User: My target is a PaaI family thioesterase from a Lachnospiraceae bacterium, and my design is an 88-residue minibinder.

Target: MEIIEIKEGYAKAVLRVDERKVNPIGSVHGGCLFTLADTTAGSAATSHGVWMTTLDADIHFMRPALHQKTLYAEANEIKRGANISLYSVSITDEEGAELVRATFTFASLHKPIEDMGPDNENR

Starting binder: MSAEERFGEALVKLLRRAARRVGDIAEYFTSHPGFLYYSYGRRKRYGLSDSKFLQILNEARREVERRGLSTLEELIAVAREVARRAAQ

Modelled complex:
Amino acid sequence: MEIIEIKEGYAKAVLRVDERKVNPIGSVHGGCLFTLADTTAGSAATSHGVWMTTLDADIHFMRPALHQKTLYAEANEIKRGANISLYSVSITDEEGAELVRATFTFASLHKPIEDMGPDNENR
Amino acid sequence: MSAEERFGEALVKLLRRAARRVGDIAEYFTSHPGFLYYSYGRRKRYGLSDSKFLQILNEARREVERRGLSTLEELIAVAREVARRAAQ
Repeated sequence: MEIIEIKEGYAKAVLRVDERKVNPIGSVHGGCLFTLADTTAGSAATSHGVWMTTLDADIHFMRPALHQKTLYAEANEIKRGANISLYSVSITDEEGAELVRATFTFASLHKPIEDMGPDNENR
Repeated sequence: MSAEERFGEALVKLLRRAARRVGDIAEYFTSHPGFLYYSYGRRKRYGLSDSKFLQILNEARREVERRGLSTLEELIAVAREVARRAAQ
């Protein structure tokens, strides 16, 4: 996947579908779609410079992702609280049809993300 | 050294730190959300715009995938090369 736009409270990603991302029927794996949604929302949530962790999410697979070469994910900030933030994600096909809708709840760890790294991840 | 090139060295430092913890450094670089978040969070330290950050990150990721690169040293070389090109 590739982030193609990012700014405070917003991110947009593109996913090119290949044979490794599809189940035996040819539909994109639900876990792949969740990862696309989670990463896009996480990019929007961390855009403010503070480390965020996913508390929960709800995801709706409204249409199968069959016969798709490219998928788009768009994350929008619903609310930014001191401790809890909410983001929506829509995954669409090339024609703009919505295949997936999700909502993510993030908790702030109150740590500047520039002070964190792979050897300092949440423990 | 330009802002882009200093940011390239920040990516190198992140890669070296990650290499001590992850089994597949190329997958971490190209796909892991943590690398995305740590690198993006550092952009303002070097005065990078969001668009310049995405240019560097996405070009480096595409190069790693296109060439099938897998080693830390190969990823470091790409990060430095892409950062240098972005500084031109």

What is the site like?

Advisor: On the target, it spans a strand containing I3 and I6, a helix around T39 to S47, nearby W51, and an acidic stretch from I113 onward. Every gain, loss or lack of change described here, like every structure, is computed rather than measured. Each round is compared with the best design so far, the incumbent.

User: What does R42K do?

Advisor: Binder R42 hydrogen-bonds to the target backbone at E114 and M116. With lysine, predicted affinity is lower, so arginine stays. K42 only grazes target E114, probably because its amine cannot reproduce arginine's spread of hydrogen bonds.

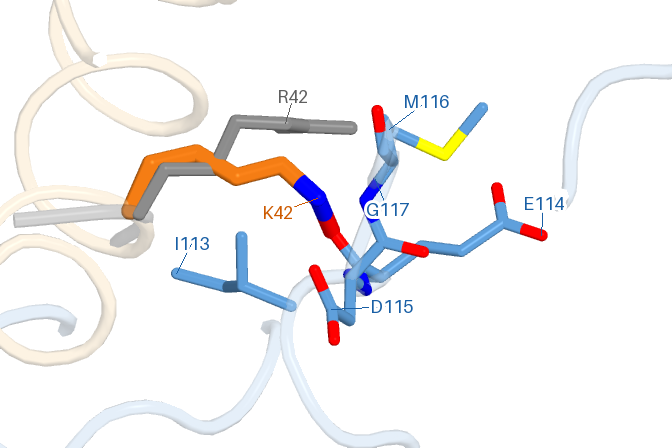
R42K beside target E114 and M116, with the old side chain gray, the new one orange and target residues blue. Each close-up shows one of several predicted models, with close polar atoms joined by dashes; the text goes by what most predictions agree on, which may be fewer bonds.

User: And L14Q?

Advisor: Binder L14 just brushes target P118. Predicted binding is essentially unchanged, and the mutation is not kept. Glutamine rests against target M116, but losses elsewhere, including binder R20's salt bridge to target D119, may offset that.

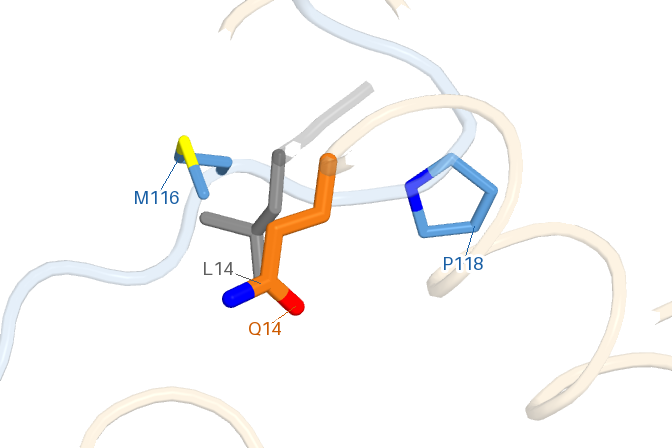
L14Q near target M116 and P118.

User: What about Y28F?

Advisor: Binder Y28 also makes only glancing contact with target P118. The variant ranks far worse. Phenylalanine has no stable target contact, and binder R17, A18 and R20 lose contacts around target P118 and D119. The hydroxyl may help position that part of the binder.

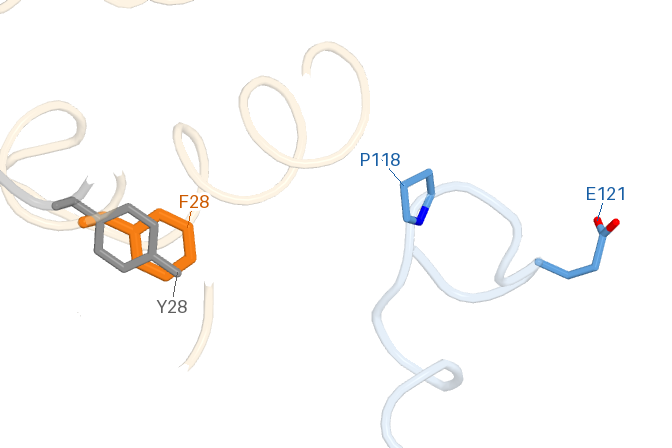
Y28F with target P118 and E121.

User: How does R17E fare?

Advisor: Binder R17 lies against target P118 and forms a salt bridge with D119. Predicted binding is reduced. The pose shifts, and glutamate scarcely reaches target M116. Replacing attraction to target D119 with repulsion is a likely cause.

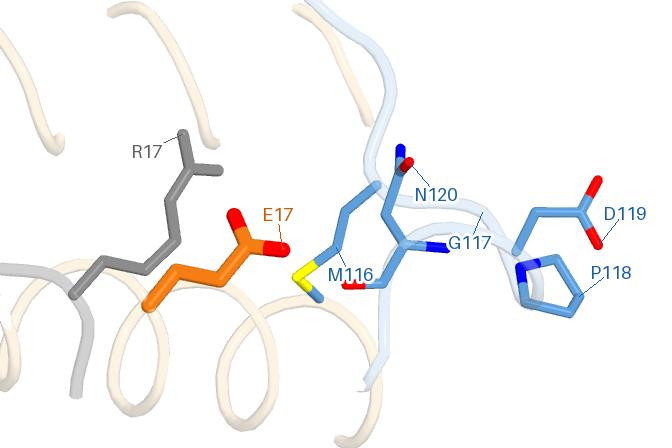
R17E alongside target M116 through N120.

User: Suppose Y40K and G41R come together?

Advisor: Binder Y40 sits against target I6 and S47, while G41 skims target I113 and E114. The pair is predicted to be severely damaging. No reliable pose emerges. Losing the aromatic ring or crowding the glycine's space could be responsible, but this round cannot separate them.

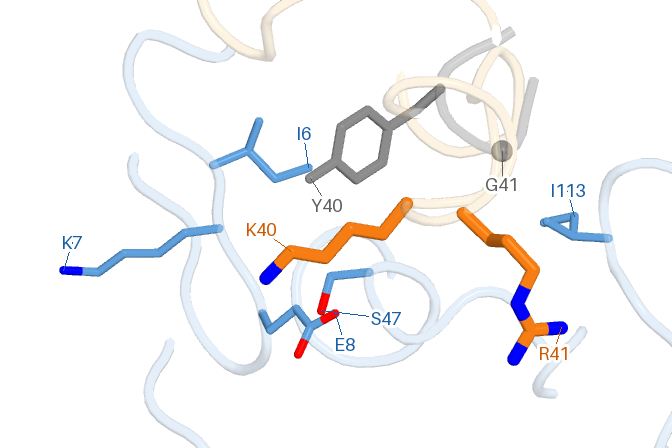
Y40K and G41R, laid onto the earlier design's pose, near target I6, S47 and I113.

User: What happens with R21W?

Advisor: Binder R21 contacts target D119. The variant is a poorer predicted binder. Tryptophan meets target P118, but binder R20 and R45 lose their salt bridges to target D119 and E114. This acidic region may suit a positive side chain better than a bulky ring.

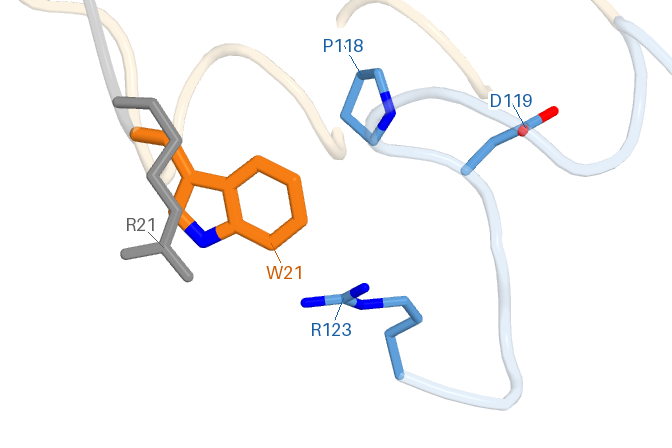
R21W with target P118, D119 and R123.

User: And D50Q with N58E?

Advisor: In the binder's fourth helix, D50 touches target I6, and N58 hydrogen-bonds to target E2 and the I3 backbone. Predicted affinity is much lower, with no dependable pose. Glutamate lacks asparagine's donor group and could repel target E2, though D50Q may contribute too.

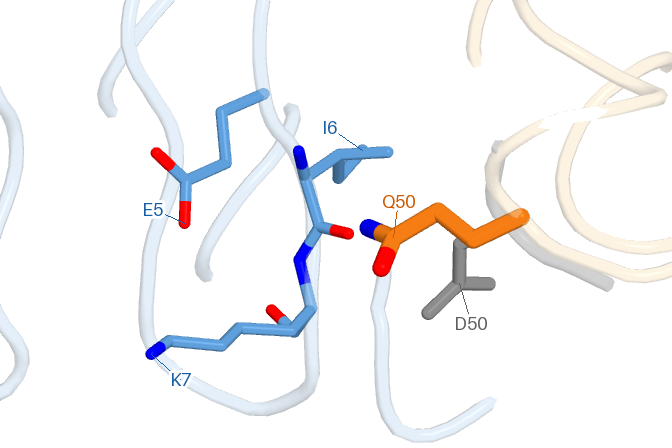
D50Q, laid onto the earlier design's pose, beside target E5, I6 and K7.

User: What about Y37R with G41A?

Advisor: In the binder's third helix, Y37 hydrogen-bonds to the target's T39 backbone and contacts its G42, S43, T46 and W51. Binder G41 skims target I113 and E114. Predicted binding is improved, and this variant replaces the starting design as the incumbent.

Arginine keeps the backbone bond and touches target G42 and T46, while alanine settles against target I113. Binder R43 gains a salt bridge to target E8 and binder F53 meets target I6, although binder R42 loses its bond to target M116. The pair may seat the binder better, but neither mutation can be credited alone.

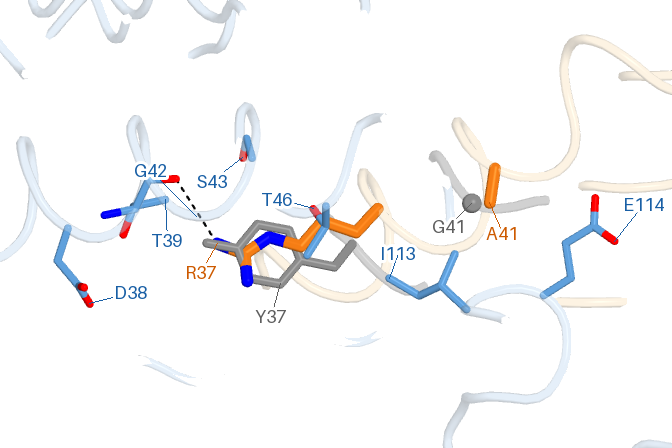
Y37R and G41A among target T39, G42, T46 and I113.

User: How does L36F do?

Advisor: Binder L36 leans on target I3. The variant is a better predicted binder and becomes the incumbent. Phenylalanine reaches both I3 and I6 on the target strand, probably covering this hydrophobic patch more fully. Binder R42 also regains its bond to the target's M116 backbone.

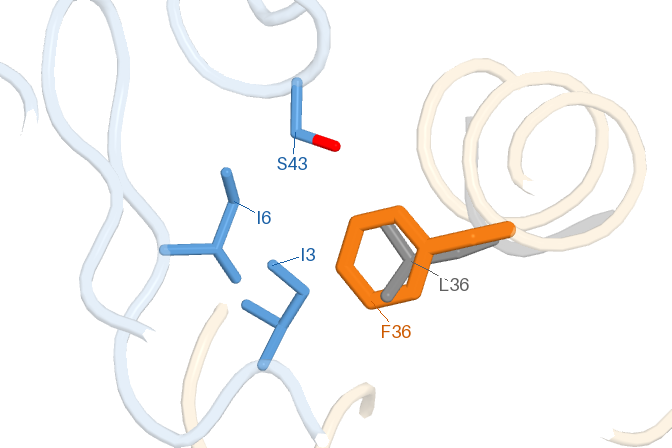
L36F with target I3, I6 and S43.

User: What do L54F and N58L do together?

Advisor: Binder L54 nestles against target I3, E5 and I6, and N58 hydrogen-bonds to the same strand. Predicted binding is sharply reduced, and the pose becomes uncertain. Added bulk, lost hydrogen bonds or both could explain it.

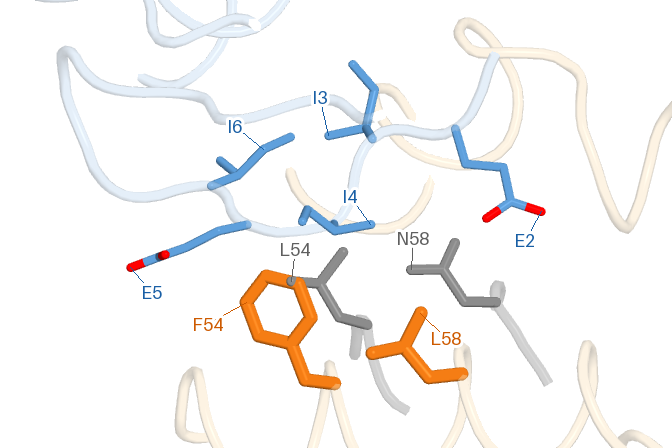
L54F and N58L along target E2 through I6.

User: And G34D?

Advisor: Binder G34 hardly reaches target W51. The mutation is predicted to be advantageous and joins the incumbent. Aspartate lies against W51, binder R17 gains contact with target E121, and binder R45 forms a salt bridge to target D119. A side chain here may fill a gap and help settle the neighbouring acidic loop.

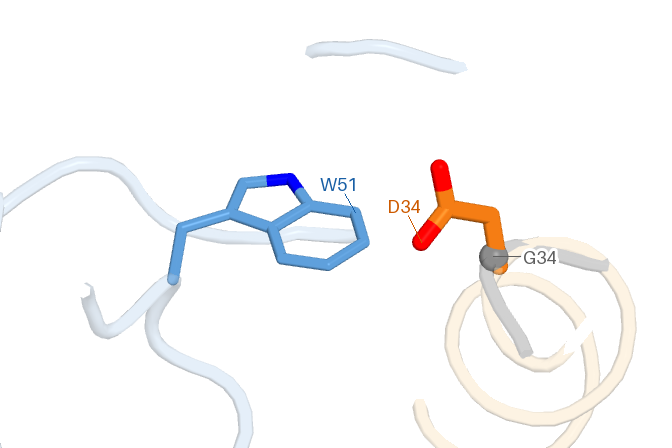
G34D beside target W51.

User: What does R17E do on this incumbent?

Advisor: Binder R17 now touches target P118 and pairs with E121, but also lies near the target's positive R123. The mutation is predicted to be tolerated, ranking about level, and is not kept. Glutamate still contacts P118. Relief from R123's repulsion may balance the lost salt bridge, which could explain the contrast with the earlier round.

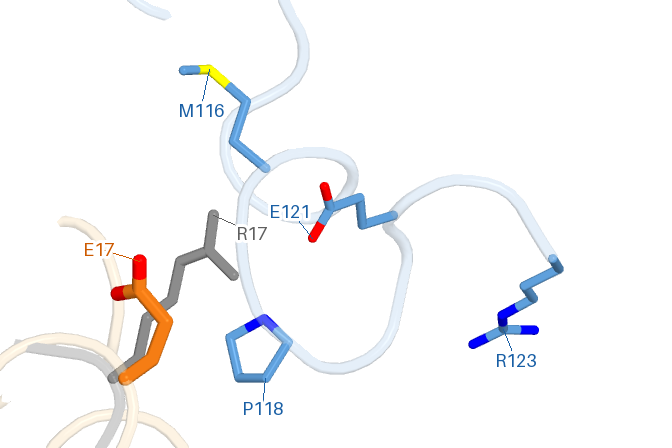
R17E near target P118, E121 and R123.

User: What about F53I?

Advisor: Binder F53 rests on target I6. With isoleucine, the design ranks far worse and has no trustworthy pose. Hydrophobicity alone seems insufficient, so the ring's shape or reach may matter.

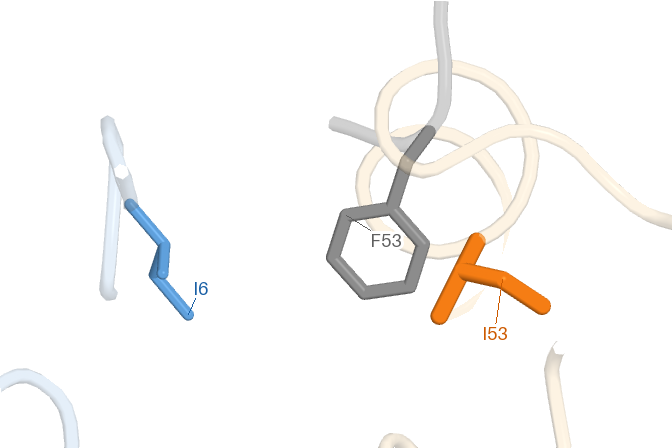
F53I beside target I6.

User: And F53N?

Advisor: This replaces the same ring over target I6 with a small polar group. Predicted affinity is far lower. Asparagine makes no lasting target contact, the pose moves, and binder R37 loses its bond to target T39. The ring may therefore help hold the wider interface in place.

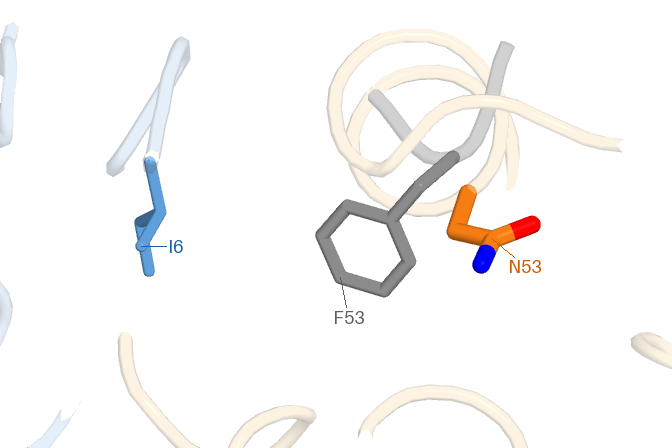
F53N with target I6.

User: How does K13E fare?

Advisor: Binder K13 touches target P118. Predicted binding is about unchanged, so the incumbent stands. Glutamate has no persistent target contact, while binder R17 trades contact with target E121 for a salt bridge to D119. This edge seems able to compensate by rearranging.

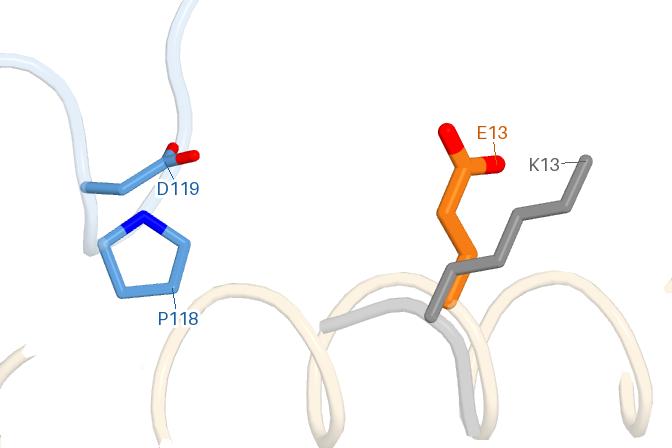
K13E near target P118 and D119.

User: What happens with Y38F and V78Q?

Advisor: Binder Y38 sits among target W51, I113 and M116, whereas V78 has no consistent target contact. The variant is a much poorer predicted binder. Phenylalanine keeps those contacts and adds target G117 and P118, and glutamine stays off the interface, so their contacts do not explain the result. Elsewhere, binder D34 loses target W51 and binder R45 loses target D119. Either mutation could be responsible.

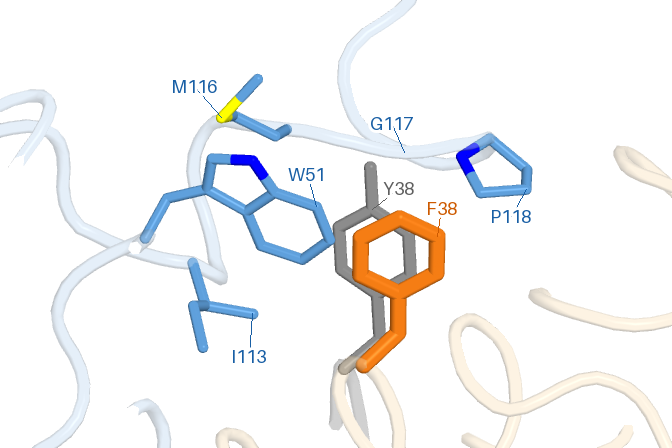
Y38F among target W51, I113, M116, G117 and P118.

User: What does F53Y do?

Advisor: It adds a hydroxyl to the binder ring that contacts target I6. This is predicted to be highly damaging, leaving no reliable pose. Together with isoleucine and asparagine, it suggests a space closely fitted to phenylalanine.

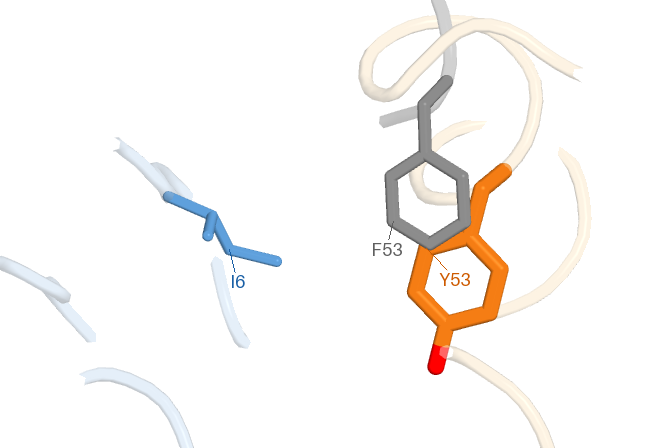
F53Y next to target I6.

User: And L54F alone?

Advisor: Binder L54 still contacts target I3, E5 and I6. Predicted binding is greatly reduced, with no convincing pose, perhaps because the ring crowds the strand. L54F could thus account for the earlier result with N58L, whose own effect remains unknown.

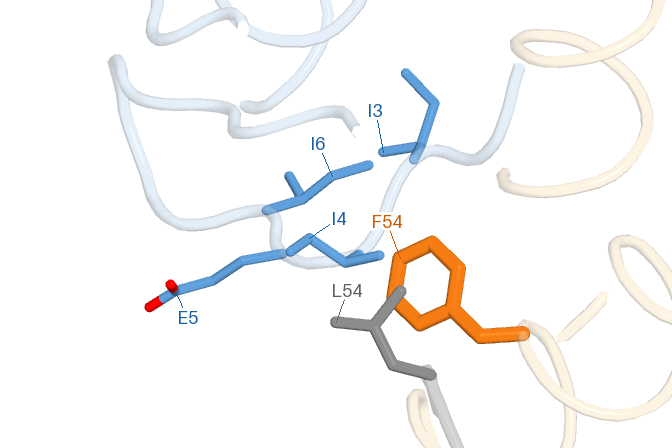
L54F along target I3 through I6.

User: Which design is best overall?

Advisor: The incumbent carrying G34D, L36F, Y37R and G41A ranks far better than the start, and its interface is confidently predicted.

Final binder: MSAEERFGEALVKLLRRAARRVGDIAEYFTSHPDFFRYSYARRKRYGLSDSKFLQILNEARREVERRGLSTLEELIAVAREVARRAAQ

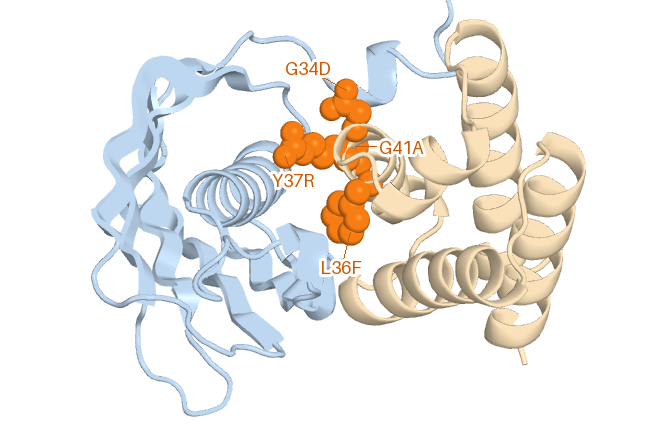
The whole final complex, with the target pale blue, the binder pale orange and side chains that differ from the start as orange spheres.

User: What does this target want from a binder?

Advisor: The predictions favor closely fitted hydrophobic cover for target I3 and I6: phenylalanine at binder positions 36 and 53, and leucine at 54. They also favor binder D34 against target W51 and, as a pair, binder R37 bonding to the target's T39 backbone with a small A41 against target I113.

Around these, the modelled interface uses positive side chains: binder R42 reaches the target's E114 backbone, while binder R43, K44, R45 and R62 pair with target acids. The binder's aromatic Y38 and Y40 and hydrogen-bonding N58 look worth keeping, though each changes only alongside another mutation. Binder positions 13 and 14 appear more forgiving, and 17 depends on its surroundings.

In the binder, the predictions argue against isoleucine, asparagine or tyrosine at 53, phenylalanine at 54, lysine at 42, tryptophan at 21, and removing the Y28 hydroxyl, however slight that residue's contact with the target.